User: A methionine on one of the target's helices sits ringed by aromatic side chains from a 76-residue helical minibinder. The target is an ADF-H domain-containing protein from Pichia.

Target sequence: MPEVLLTTQARKTKMSQAICSIPAETKQQLRKFRLTPIKQSSRTIKTQIYKINKNEQTLQLEESLELEDLEELVEELPDNTPCFVLMNYGYTKPDGRYVSPLVGVYWRPNTAQGQIKMMYAASVELFKKEVGCNLWLECSDEEDIPDLKREIEK

Starting binder: DDEEEEEEEEEEFRRQLQKFQRLFQKYRREALEEIREAQRRGNRKRAEKLRKDLKDLEKFYEKYLRKLRKEFEASR

Folding the sequences together gives this model.
Amino acid sequence: MPEVLLTTQARKTKMSQAICSIPAETKQQLRKFRLTPIKQSSRTIKTQIYKINKNEQTLQLEESLELEDLEELVEELPDNTPCFVLMNYGYTKPDGRYVSPLVGVYWRPNTAQGQIKMMYAASVELFKKEVGCNLWLECSDEEDIPDLKREIEK
Amino acid sequence: DDEEEEEEEEEEFRRQLQKFQRLFQKYRREALEEIREAQRRGNRKRAEKLRKDLKDLEKFYEKYLRKLRKEFEASR
């Protein structure tokens, strides 16, 4: 009985974590970020950048930032490696309400090495499930990052 | 229902496998083109680095496939 239950549970866990895992520390950081109180401020885009540690094959929080706009995000994105960007994206809707949806962005520049691109591609669904974003976007060109505003603020 | 759950897992596995096969072929083609371009320009150091990167990609993909197959067989 324990082996059957463990096998079923382990099967689902292993398939979702086939290449990389999310350490407990990273899961705690994600949970805290999801629970960030919504406060209107001058720097309304609370941002976290997650990267894969290649040697450990784990997803780790690399940087936490507060931004005024998506143009500032462009300056923080790595040129030749992917990352996962997570944002509590604060803005005021046309009706006057202030909201802060949880937005994920998969940054995947074409200049990244193939092995690294495969590692991130294999980890996308694991990260998405752990985070539970309201919106998931993908981008390969830094010129397109500011345009994500249109998709987020629909 | 255990049978319905197993069918969903198998479908997800096949979908994941097909997705990564397509990505691997795409990245392999891109790597080969970069190697050809470096060769055309006479940049031997870049061509050698790109060949190593391609070999690393191929090794990673083979390791990934073995891991997935082991997990799928263990789930049967």

How do they meet?

Advisor: The structures and binding effects here all come from a model, and none is an experimental finding. That methionine is the target's Met118, surrounded by binder Phe20 and Tyr27 from the first helix and Phe60 and Tyr61 from the second. The binder also covers a target stretch from Arg11 to Ile19.

User: What does E9R/F13N do? Binder Glu9 rests against target Lys12, and Phe13 against Met15.

Advisor: Predicted affinity is about the same, so the parent sequence, the best so far, stays. Asn13 still meets Met15, suggesting that a ring is dispensable there. Arg9 finds no lasting partner, and binder Ser75 leaves target Arg11.

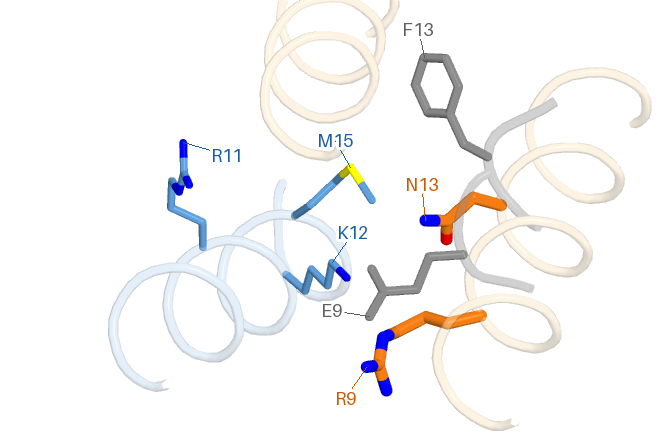
E9R/F13N near target Arg11, Lys12 and Met15, with old side chains gray, new ones orange and target residues blue. Throughout, dashed lines are the polar contacts of just the one model drawn; a bond that most other predictions lack is treated as absent in the text.

User: And F20I/F24S? Phe20 lies on target Met118, Ala121 and Ala122, while Phe24 grazes Met118.

Advisor: This variant is predicted to bind worse and is dropped. The binder shifts, with Ile20 on Ile19, Met118 and Ala122, and Ser24 on Met118. Smaller side chains probably fill this nonpolar patch less well, though either mutation could be responsible.

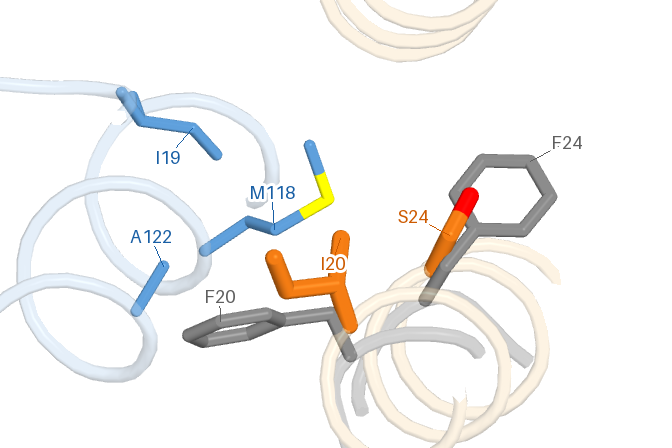
F20I/F24S near target Ile19, Met118 and Ala122, with the old binder laid onto the new pose.

User: What about K49S? Lys49 has no stable contact with the target.

Advisor: The score is essentially level, and Lys49 stays. Serine makes no stable contact either, which likely explains the indifference.

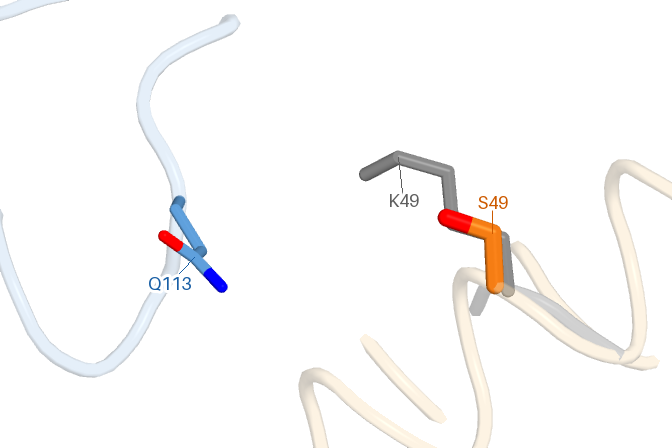
K49S near target Gln113.

User: K67L replaces a lysine that hydrogen-bonds to the backbone of target Ala18. What follows?

Advisor: Predicted binding hardly changes, and the mutation is not kept. The pose shifts and Leu67 only brushes Ile19, so that hydrogen bond seems expendable.

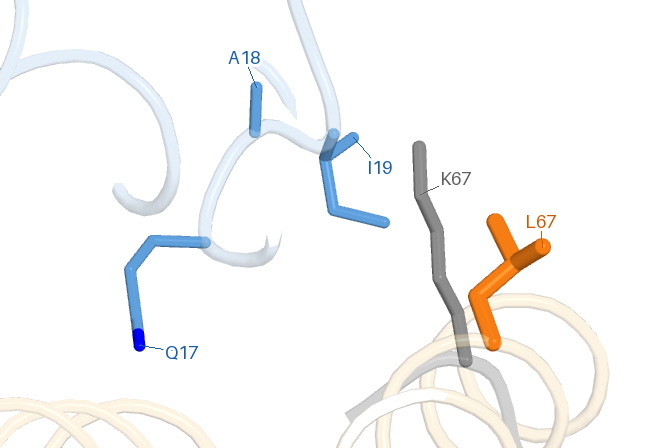
K67L beside target Gln17, Ala18 and Ile19.

User: How about F60W/Y64N? Phe60 touches target Ile19, Gln115, Met118 and Met119, and Tyr64 touches Ile19 and Ala122.

Advisor: It is a predicted gain and becomes the parent sequence. Trp60 keeps the phenylalanine's partners, Asn64 stays on Ile19, and both hydrogen-bond to target Gln57. Binder Leu23 also settles onto Met118 and Ala122. Tryptophan offers a broad ring with a hydrogen-bond donor, and the smaller asparagine may make room for it, but the credit belongs to the pair.

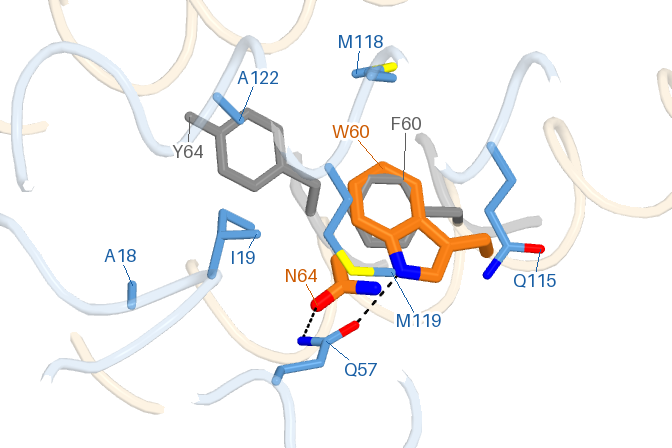
F60W/Y64N among target Ile19, Gln57, Gln115, Met118 and Met119.

User: What happens with D56T/W60N? Asp56 skims target Gln115, and Trp60 has the contacts just described.

Advisor: The predicted loss is large, so the parent sequence stands. The model cannot place this variant reliably. Asparagine probably leaves much of the tryptophan's nonpolar site empty, although D56T may contribute.

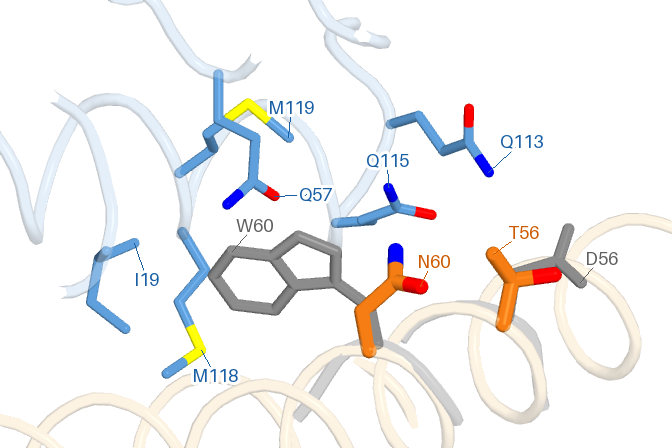
D56T/W60N laid onto the earlier design's pose, near target Ile19, Gln57, Gln115 and Met118.

User: And F20I/E30F? Phe20 now contacts target Ile19 and Met118, and Glu30 forms a salt bridge with Lys117.

Advisor: The modelled interaction gets much weaker, and neither is kept. Ile20 holds only Ile19, and Phe30 has no lasting partner. Less cover on Met118 and the missing charge pair could both matter.

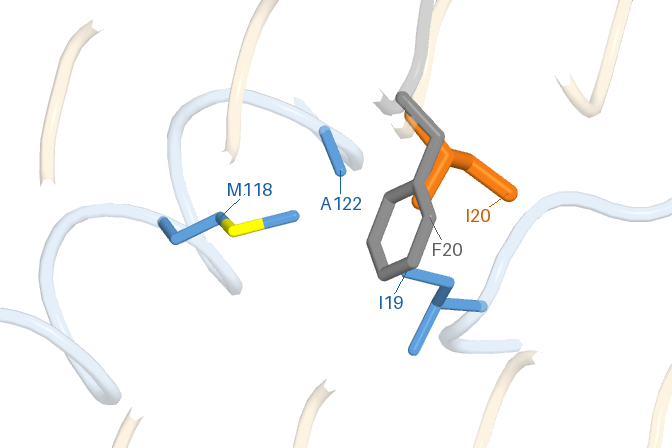
F20I near target Ile19, Met118 and Ala122.

User: What of Y27F/L57R? Tyr27 lies along target Lys117, Met118 and Ala121, and Leu57 against Gln115 and Met118.

Advisor: This variant is far inferior by the score and is discarded. No trustworthy pose emerges. A charged arginine beside Met118 is a plausible cause, but this pair alone cannot establish that.

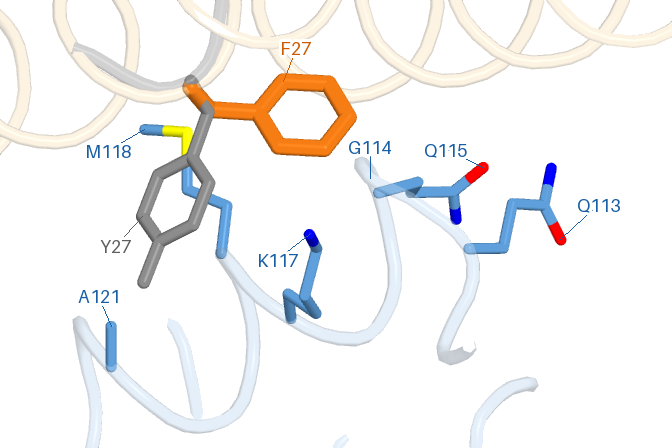
Y27F laid onto the earlier design's pose, near target Lys117, Met118 and Ala121.

User: How does F13M/F24A fare? Phe13 touches target Met15, and Phe24 touches Met118.

Advisor: Predicted affinity falls, so both phenylalanines stay. The replacements keep the same partners, leaving the contacts uninformative. Since position 13 tolerated asparagine earlier, I suspect the lost bulk at 24.

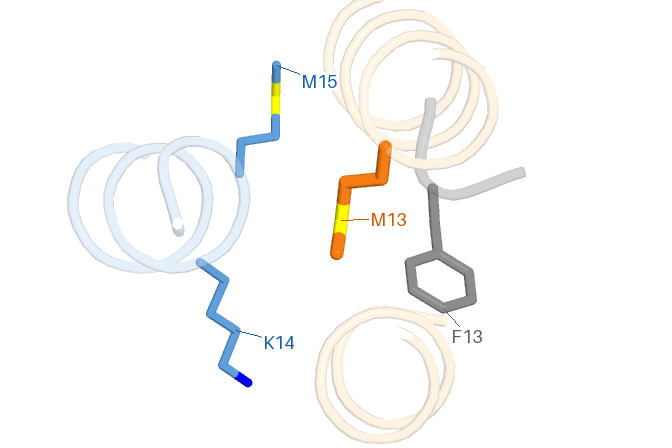
F13M near target Lys14 and Met15.

User: And R66Q? Arg66 makes no persistent target contact.

Advisor: There is no appreciable predicted change, and the parent sequence remains. Gln66 also stays clear of the target, so the swap probably has little to act on.

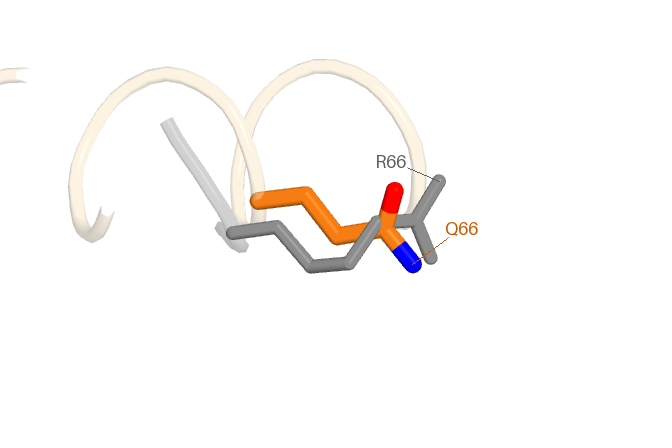
R66Q, with no target residue close enough to be drawn.

User: What does L68V do? Leu68 sits against target Ala18 and Ile19.

Advisor: It is predicted to bind worse and is set aside. Val68 keeps both partners and adds Met15, so the contacts do not explain the loss. Valine's poorer fit to helices might.

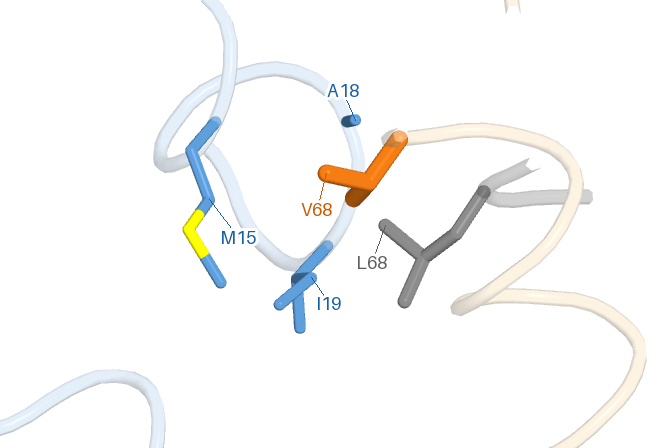
L68V near target Met15, Ala18 and Ile19.

User: What about D56F, at the aspartate that skims target Gln115?

Advisor: The modelled interaction weakens, and Asp56 stays. Phe56 also just skims Gln115, so the ring may be left exposed with little to bury against.

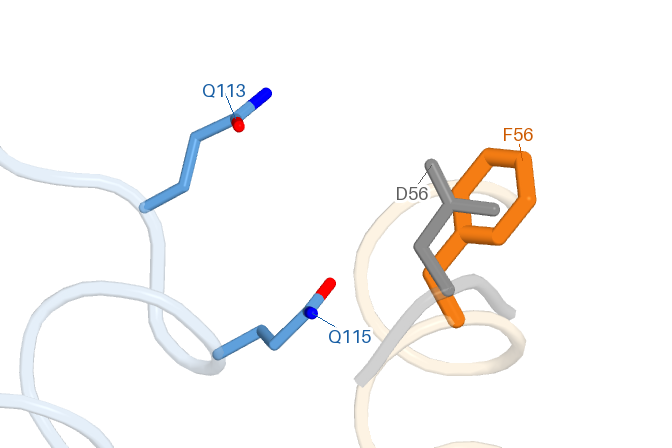
D56F near target Gln113 and Gln115.

User: And E5Q/L23V? Glu5 has no regular partner, while Leu23 contacts target Met118, Ala121 and Ala122.

Advisor: Predicted affinity falls sharply, and the variant is dropped. Val23 reaches only Met118, and binder Tyr27 loses Ala121, despite a new salt bridge from binder Lys19 to target Glu125. Gln5 stays unengaged, so the shorter side chain at 23 is the likelier cause.

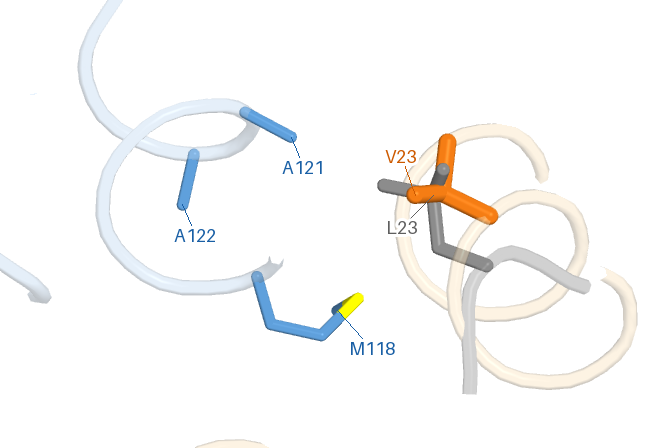
L23V near target Met118, Ala121 and Ala122.

User: What does E9L do? In the current parent sequence, Glu9 forms a salt bridge with target Arg11.

Advisor: It is predicted to bind better and is carried forward. Leu9 nestles against Thr8 and Arg11, and binder Glu12 gains contact with target Lys12. Leucine can cover the nonpolar parts of threonine and arginine, which may be worth more than an exposed charge pair.

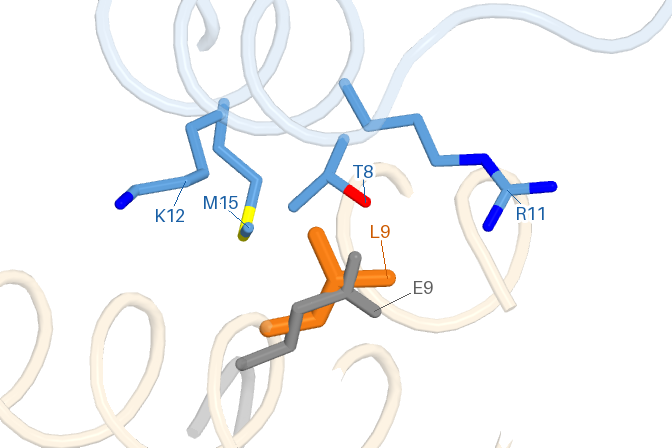
E9L near target Thr8, Arg11, Lys12 and Met15.

User: How about Q16L/Y27F? Gln16 touches target Met15 and Ser16, and Tyr27 still lies along Lys117, Met118 and Ala121.

Advisor: The result is a large predicted loss, and the pair is not kept. The binder docks differently, with Leu16 on Ile19 and Met118, and Phe27 over at Arg11, Lys14 and Met15. The added nonpolar surface may encourage a competing arrangement.

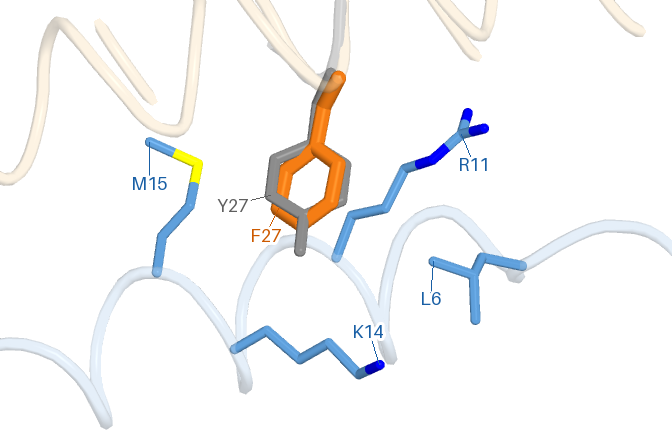
Y27F near target Arg11, Lys14 and Met15, with the old binder laid onto the new pose.

User: And Y27F alone, starting from those same tyrosine contacts?

Advisor: The score is about even, so Tyr27 stays. Phe27 keeps the same partners, although binder Glu30 loses its salt bridge and Gln16 leaves Met15. The hydroxyl seems dispensable, which points to L57R and Q16L, alone or in combination with Y27F, in the earlier losses.

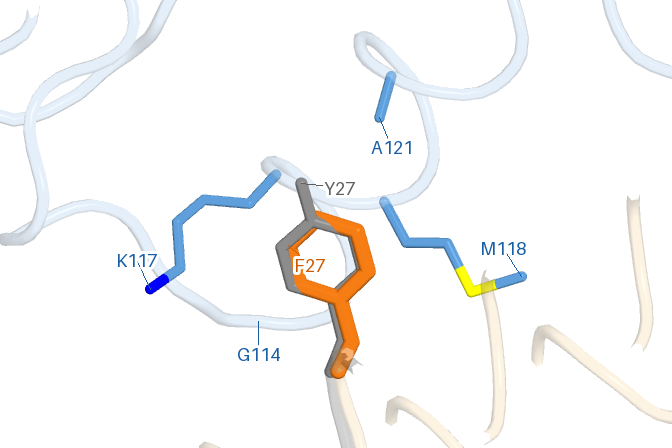
Y27F near target Gly114, Lys117, Met118 and Ala121.

User: Which design comes out best overall?

Advisor: The one carrying E9L/F60W/Y64N, which is predicted to bind far better than the start, with a confidently modelled interface.

Final binder: DDEEEEEELEEEFRRQLQKFQRLFQKYRREALEEIREAQRRGNRKRAEKLRKDLKDLEKWYEKNLRKLRKEFEASR

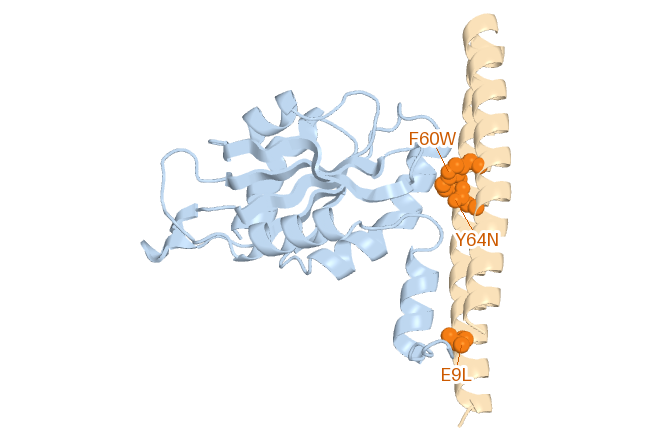
The final complex, with the target pale blue, the binder pale orange and side chains that differ from the start as orange spheres.

User: What does this target want from a binder?

Advisor: The predictions favor generous nonpolar cover over target Met118 and nearby Ile19, Ala121 and Ala122. On the binder, that means Phe20, Leu23, Phe24, Leu57 and an aromatic ring at 27, though much of this evidence comes from paired mutations. Trp60 with Asn64 adds hydrogen bonds to target Gln57. Toward the other end, the predictions prefer leucine at 9, against target Thr8 and Arg11, along with Leu68 and probably a polar Gln16. Binder positions 49, 66 and 67 tolerate the changes tried.

The things to avoid, by these predictions, are smaller side chains in the central patch, a charge at 57, and nonpolar bulk at edge positions such as 30 and 56, where it finds little to cover.